# Designing a minibinder against a Thermodesulfobacteriota histidine kinase

The site on this histidine kinase from Thermodesulfobacteriota poses a mixed chemical problem. A binder must satisfy the backbone hydrogen bonds of a β-strand, cover the hydrophobic side chains around it, and accommodate charges on the flanking helices. All structures and binding outcomes described here are computed predictions, not experimental measurements.

Target sequence: MDLFQLREQFSRDGILMCFNGPFSHSIIEEIGIAIRNHLAAENIARMAVQDVFAVYIEMTQNARNYLTRRDISPAEAGSATIVIARRDEFYSVTSGNVILNDDVEQLRTRIDHIKAQAPDELKKLIRQQLRAEVQPGAMGAGIGLMEMAKRASGRLEYSVRPVDGRHSFFTLTAHI

Starting 77-residue minibinder: GRRIRIYTLIFQKEGYLVIIIQIAEVDEDDDDDDDGGDDLFIIILLDPNGNVDVYTAYLANLSDAFDYVDYLISLKR

A model of the two together, with the target as the first chain:
Amino acid sequence: MDLFQLREQFSRDGILMCFNGPFSHSIIEEIGIAIRNHLAAENIARMAVQDVFAVYIEMTQNARNYLTRRDISPAEAGSATIVIARRDEFYSVTSGNVILNDDVEQLRTRIDHIKAQAPDELKKLIRQQLRAEVQPGAMGAGIGLMEMAKRASGRLEYSVRPVDGRHSFFTLTAHI
Amino acid sequence: GRRIRIYTLIFQKEGYLVIIIQIAEVDEDDDDDDDGGDDLFIIILLDPNGNVDVYTAYLANLSDAFDYVDYLISLKR
């Protein structure tokens, strides 16, 4: 690996932090502390730091909840990735994790539906979900995705890349 | 059994590119890898001129690794 080129890539892409590893409970907490401290040291506004942190927590909780619900072992899940970047006055949080191929279309449909909602409709959907005592049947696409969309001013992006006959790598980006 | 988990964190600080690699040994089915012991940390500092320094240490957690990075950078002054 060319470390000088890696540093240039970080600067060109505005990358503030990049993490790769399994999402254990303790490491999620440690990375959360690191996010707050590092972004504060970079003179990033406190409200933006809070929004980045909240999205980080929602993304990592969604990933862990999905892996648990689908009974995906740590060895099968491999590593997950978080990238935090800044461009001008905007921030992005990107996460990546393994999903089952069987879940791809349901996840795409759920995210596309959330992305299509106006901000006021999104708040209404969140309230409806909370009142309904939701049955867990979705791939961790409950209130967390809607909260991320609300904080991202409606800008969620995703990608799905095939890995093998059972798995794809799912990437979600929230622009704040 | 026990497994090896590798965590990588990359960020920039004071003109350095900092790479922290944490190598943890955890129980096979444990959802939490905080077993109270130290882990092996590898810290790579790339300075503004392209010089690379590599350090290893046994540390309790990532917060200690950040403190160690701050100390290592302070020694460069």
């Amino acid at each position: 690996m060319d470390l000088f080129q890696l540093r240039e890539q970080f600067s060109r892409d505005g990358i503030l932090m990049c993490f790769n590893g399994p999402f254990s409970h303790s490491i999620i907490e440690e990375i959360g502390i690191a996010i707050r401290n590092h972004l504060a040291a970079e003179n990033i506004a406190r409200m933006a730091v809070q929004d980045v942190f909240a999205v980080y927590i929602e993304m990592t909780q969604n990933a862990r909840n999905y892996l648990t619900r689908r009974d995906i072992s740590p060895a099968e899940a491999g590593s997950a990735t978080i990238v935090i970047a800044r461009r001008d006055e905007f921030y992005s949080v990107t996460s990546g994790n393994v999903i089952l191929n069987d879940d791809v279309e349901q996840l795409r449909t759920r995210i596309d539906h959330i992305k299509a909602q106006a901000p006021d409709e999104l708040k209404k959907l969140i309230r409806q979900q909370l009142r309904a005592e939701v049955q867990p049947g979705a791939m961790g696409a409950g209130i967390g995705l809607m909260e991320m969309a609300k904080r991202a001013s409606g800008r969620l992006e995703y990608s799905v890349r095939p890995v093998d006959g059972r798995h794809s790598f799912f990437t979600l980006t929230a622009h704040i | 059994g026990r497994r090896i988990r590798i965590y990588t964190l990359i960020f920039q600080k004071e003109g350095y590119l900092v790479i922290i690699i944490q190598i943890a040994e955890v129980d096979e089915d444990d959802d939490d890898d905080d077993d109270g012991g130290d882990d092996l940390f590898i810290i790579i500092l790339l300075d503004p001129n392209g010089n690379v320094d590599v350090y290893t240490a046994y540390l309790a957690n990532l917060s200690d690794a950040f403190d160690y990075v701050d100390y290592l950078i302070s020694l460069k002054r």

Initially, binder Thr8 and Ile10 pair through their backbones with target Asn20 and Cys18. Binder Tyr7, Leu9 and Phe11 cover a patch that includes target Met17, Phe19 and Ile27, while binder Leu17 lies against target Leu6, Arg7 and Phe10. Every mutation is in the binder, and each mutant is built from and compared with the incumbent, the best design so far.

## 1. Lys13→Arg + Asp30→Thr

Lys13→Arg + Asp30→Thr leaves predicted affinity essentially unchanged. Lys13 has no stable partner, whereas Arg13 hydrogen-bonds to target His38 and forms a salt bridge with target Glu42. Position 30 stays unengaged. The new polar contacts may only repay the cost of displacing water, and the starting design remains the incumbent.

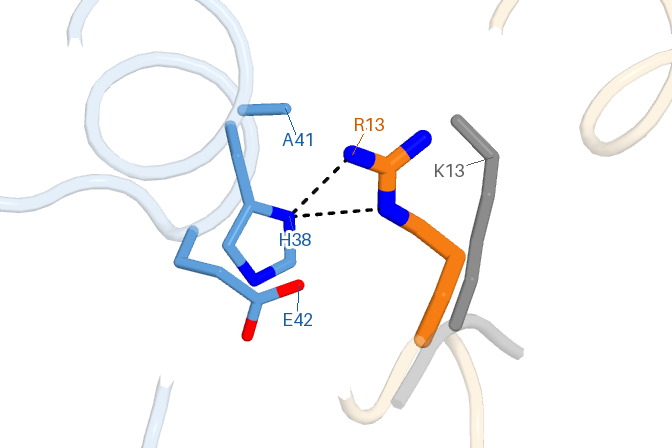
Lys13→Arg beside target His38, Ala41 and Glu42, with the old side chain gray, the new one orange and target residues blue. Each close-up shows one of several predicted models, with close polar atoms joined by dashes; the text follows the consensus of the predictions, so the two can differ.

## 2. Asp33→Leu

Asp33→Leu is predicted neither to improve nor to impair binding, and is not retained. The aspartate grazes target Ser26; the leucine makes a backbone hydrogen bond to it and rests against target Ile27. Binder Gln12 also bonds to the backbone of target Ile15, yet these additions bring no evident benefit.

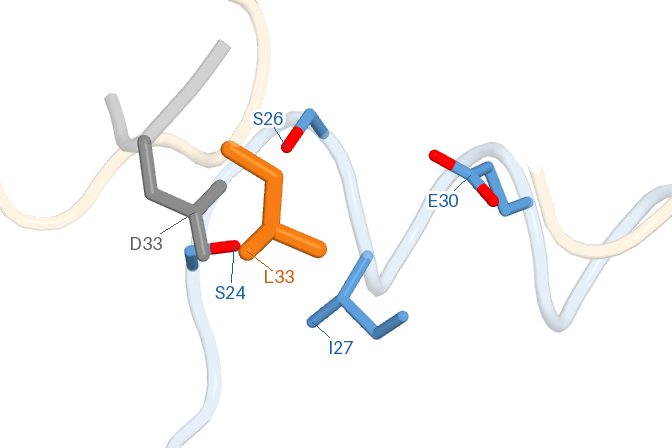
Asp33→Leu with target Ser24, Ser26, Ile27 and Glu30.

## 3. Asp32→Glu

With Asp32→Glu, predicted affinity holds steady and the incumbent stands. This loop residue keeps its charge and gives up only a marginal contact with target Ser26, so little appears to be at stake.

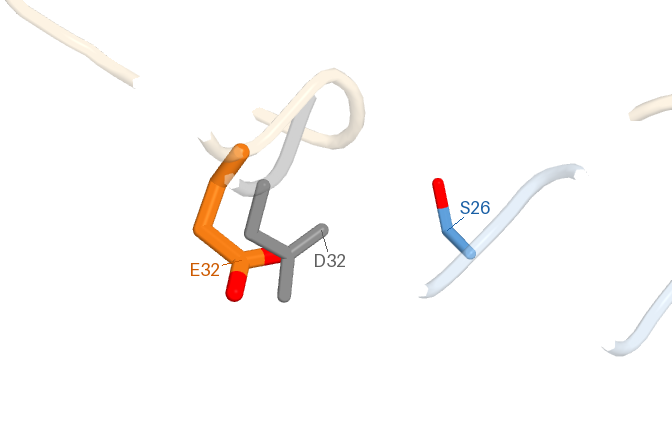
Asp32→Glu near target Ser26.

## 4. Asp33→Asn + Asp47→Glu

Asp33→Asn + Asp47→Glu is expected to have little effect on affinity, and neither mutation is kept. Asn33 loses a faint contact with target Ser26, while binder Asp32 picks up target His25. Glu47 preserves the hydrogen bond to target Arg7, plausibly because that bond uses the binder's backbone.

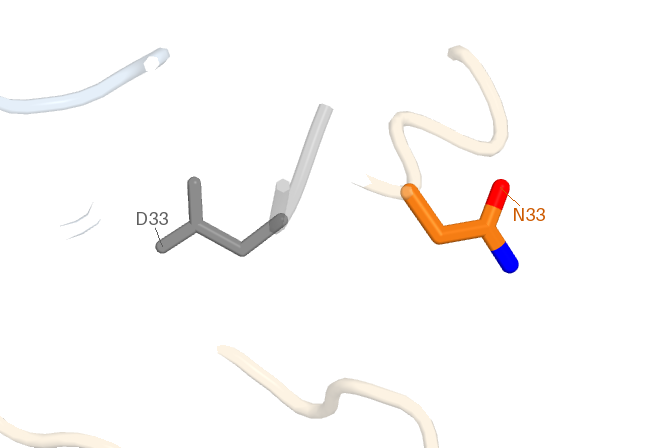
Asp33→Asn, with the old binder laid onto the new pose and no target residue close enough to draw.

## 5. Tyr7→Met + Thr8→Asn + Gln22→Val

Tyr7→Met + Thr8→Asn + Gln22→Val is predicted to impair binding and is discarded. Met7 still meets target Phe19 and Ile27 but loses the tyrosine's contact with target Pro22. Asn8 maintains the strand pairing, and Val22 loses a slight touch on target Ile27. A broad aromatic ring may cover this patch better than a flexible methionine, although the three effects cannot be separated.

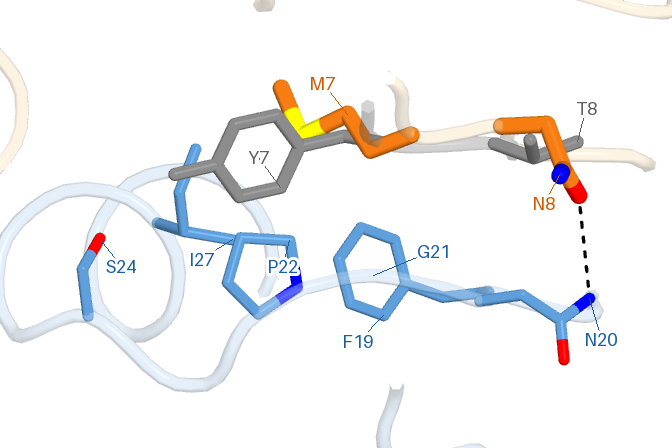
Tyr7→Met + Thr8→Asn with target Phe19, Asn20, Pro22 and Ile27.

## 6. Asp32→Glu + Asp34→Pro

Predicted affinity for Asp32→Glu + Asp34→Pro roughly matches that of the incumbent, which stays. Both aspartates only brush target Ser26. Glu32 now forms a salt bridge with target Arg64, while Pro34 has no lasting contact. An ion pair on a presumably mobile loop may be worth little.

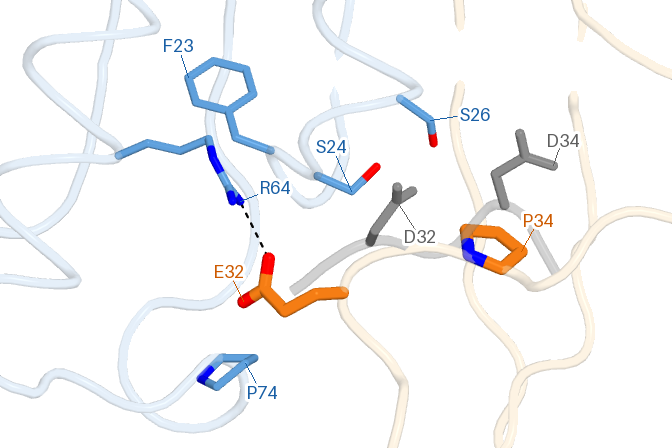
Asp32→Glu + Asp34→Pro with target Ser24, Ser26, Arg64 and Pro74.

## 7. Asp31→Asn + Asp34→Phe

Asp31→Asn + Asp34→Phe makes no clear difference to predicted binding and is set aside. Neutral Asn31 trades the salt bridge with target Arg64 for contact with target Pro74. Phe34 covers target Ser26 and Ile27, where the aspartate scarcely reached the serine. The added packing may offset the lost charge pair.

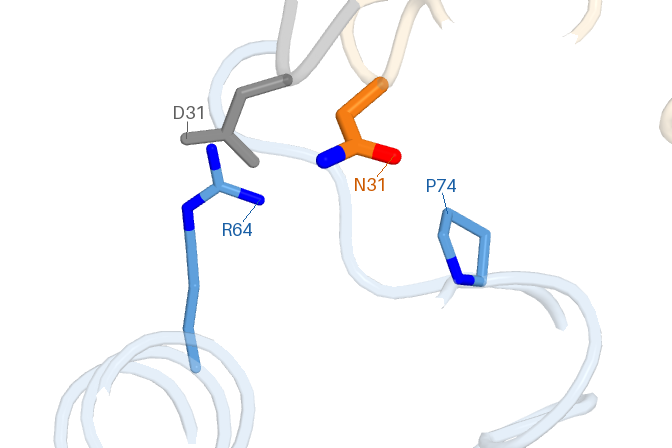
Asp31→Asn beside target Arg64 and Pro74.

## 8. Ile10→Ser + Leu17→Tyr

Ile10→Ser + Leu17→Tyr is predicted to destabilize the complex severely and is rejected. In the incumbent, both aliphatic side chains lie against target Phe10. The mutant cannot be placed reliably, so its contacts are unknown. Serine may strip away hydrophobic cover, tyrosine may crowd the target helix, or both.

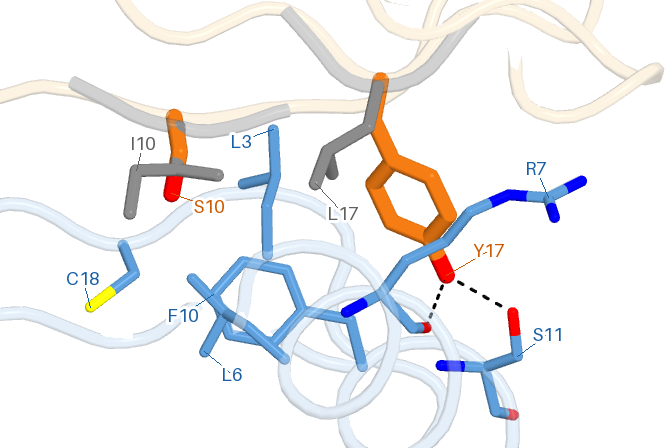
Ile10→Ser + Leu17→Tyr with target Leu6, Arg7, Phe10 and Cys18.

## 9. Leu46→Val + Phe66→Arg

Leu46→Val + Phe66→Arg is expected to enhance affinity, and this mutant becomes the incumbent. Both positions keep their partners: target Leu3 and Arg7 for Val46, and target Ala34 for Arg66. A backbone hydrogen bond to target Arg7 passes from binder Pro48 to Gly15, and binder Leu62 leaves target Ile31. This suggests a small repositioning, but the contacts do not clearly explain the gain.

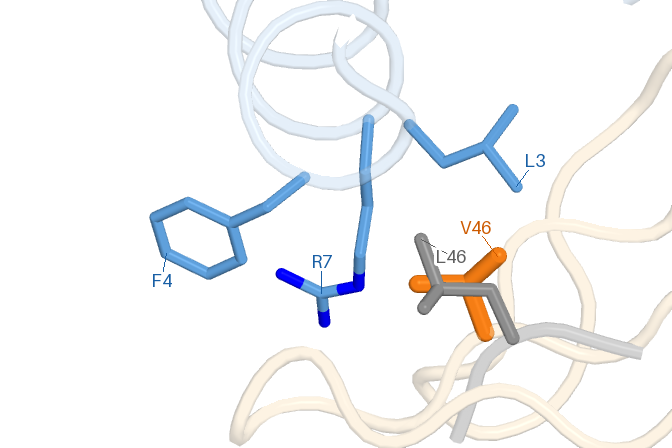
Leu46→Val with target Leu3, Phe4 and Arg7.

## 10. Asp33→Leu + Ser63→Asn + Arg66→Val

For Asp33→Leu + Ser63→Asn + Arg66→Val, predicted affinity is higher, and all three mutations are carried forward. Ser63 hardly reaches target Glu30, whereas Asn63 hydrogen-bonds to its side chain and backbone and lies against target Ile33. Binder Asn61 and Leu62 gain packing on target Glu30 and Ile31, respectively.

Leu33 forfeits the hydrogen bonds that the incumbent's aspartate makes to target Ser24 and Ser26, and Val66 releases target Ala34. Closer seating of the binder helix may outweigh these losses, though this comparison credits no single mutation.

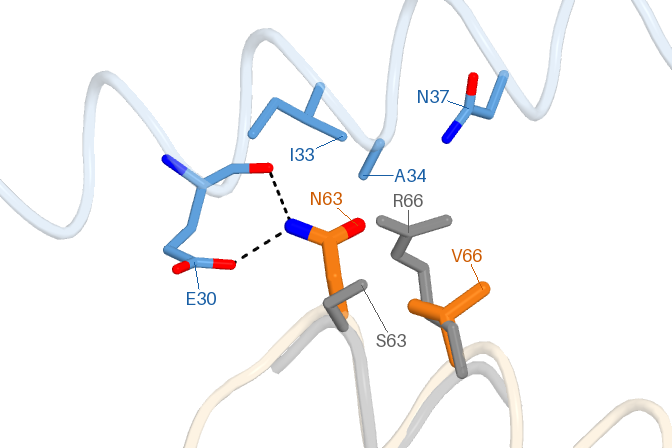
Ser63→Asn + Arg66→Val with target Glu30, Ile33, Ala34 and Asn37.

## 11. Thr8→Ile + Pro48→Ala + Val52→Ile

Thr8→Ile + Pro48→Ala + Val52→Ile is expected to reduce affinity sharply, so the incumbent stands. The original residues respectively pair with target Asn20, rest on target Arg7 and touch target Leu3. No dependable arrangement emerges for the mutant; disturbed strand pairing and crowding near target Leu3 are both possible.

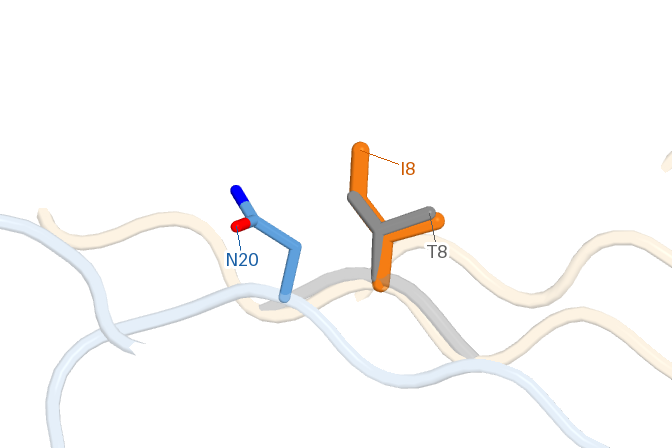
Thr8→Ile near target Asn20, with the mutant laid onto the earlier design's pose.

## 12. Val66→Arg

Val66→Arg lowers predicted affinity, and valine is retained. Arginine regains target Ala34, but binder Asn61 and Asn63 lose some interactions with target Glu30, even as binder Leu62 gains a backbone bond to it. This reversion isolates a preference for valine, perhaps because a compact side chain lets the helix settle more favorably.

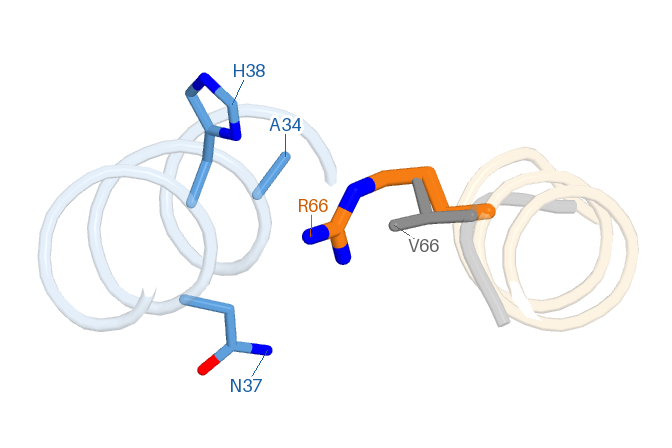
Val66→Arg with target Ala34, Asn37 and His38.

## 13. Pro48→Lys

Pro48→Lys leaves the predicted stability of the complex about the same and is not adopted. Proline rests against target Arg7, while lysine only skims target Phe4 and Arg7. Packing from this loop position therefore seems dispensable.

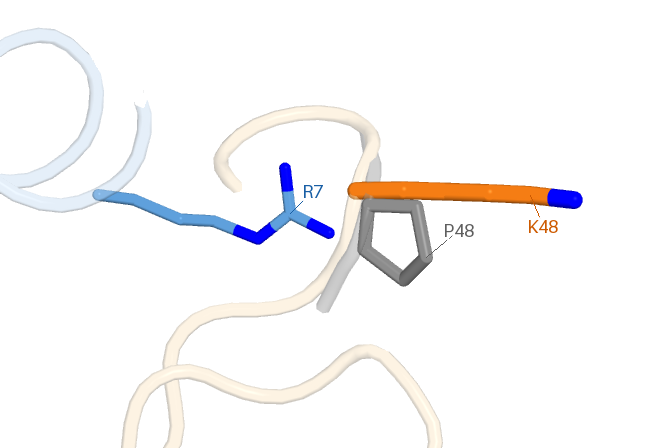
Pro48→Lys beside target Arg7.

## 14. Gln22→Arg

Gln22→Arg is predicted to stabilize the complex and gives the new incumbent. Glutamine makes only glancing contact with target Ile27, whereas the longer, positively charged arginine forms a salt bridge with target Glu30. That glutamate loses contacts with binder Asn61 and, in part, Asn63, but gains a bond to the backbone of binder Leu62. Charge complementarity probably more than pays for the rearrangement.

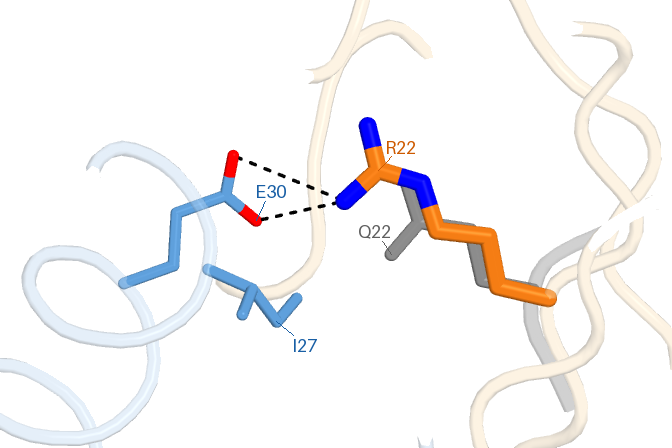
Gln22→Arg with target Ile27 and Glu30.

## 15. Ile10→Arg + Gly15→Tyr + Asn63→Gln

With Ile10→Arg + Gly15→Tyr + Asn63→Gln, predicted affinity is far lower, and the mutant is dropped. Its placement is too uncertain to assign contacts. Arginine may bring an unpaired charge against target Phe10, tyrosine may disturb the loop that bonds to target Arg7, and glutamine may fit poorly beside target Glu30 and Ile33.

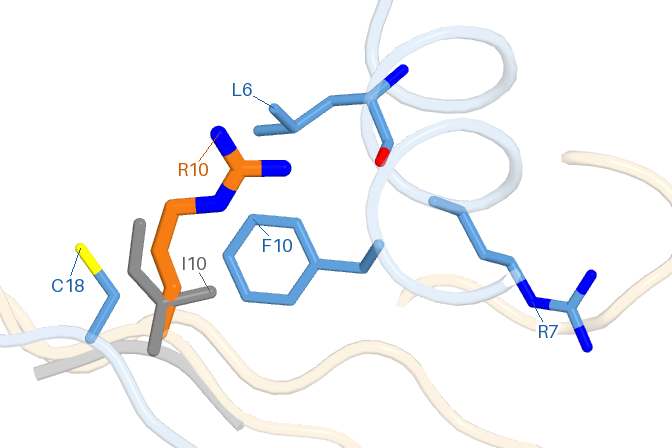
Ile10→Arg with target Leu6, Arg7, Phe10 and Cys18, the mutant laid onto the earlier design's pose.

## The final design and what the target favors

Mutant 14 is the best overall, with predicted affinity far higher than at the start. It carries Gln22→Arg + Asp33→Leu + Leu46→Val + Ser63→Asn + Phe66→Val, and its interface is modelled with confidence.

Final sequence: GRRIRIYTLIFQKEGYLVIIIRIAEVDEDDDDLDDGGDDLFIIILVDPNGNVDVYTAYLANLNDAVDYVDYLISLKR

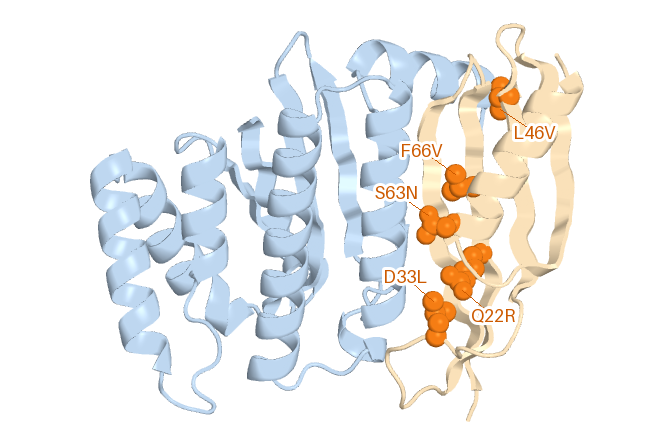
The final complex, with the target pale blue, the binder pale orange and side chains that differ from the start as orange spheres.

The predictions favor a binder whose positions 8 and 10 pair with the target strand, surrounded by hydrophobic side chains: aromatic at 7 and 11, and aliphatic at 9, 10, 17, 46 and 52. Around target Glu30, they favor arginine at binder position 22 and valine over arginine at 66, each supported by a single mutation. Binder Leu62 and Asn63 complete this region, although their individual contributions are unresolved.

The predictions caution against polar or charged residues at binder position 10, added bulk at 15, 17 or 52, and replacement of Tyr7 or Thr8, though all of this evidence comes from combined mutations. They offer little reward for merely adding contacts from the binder's acidic loop.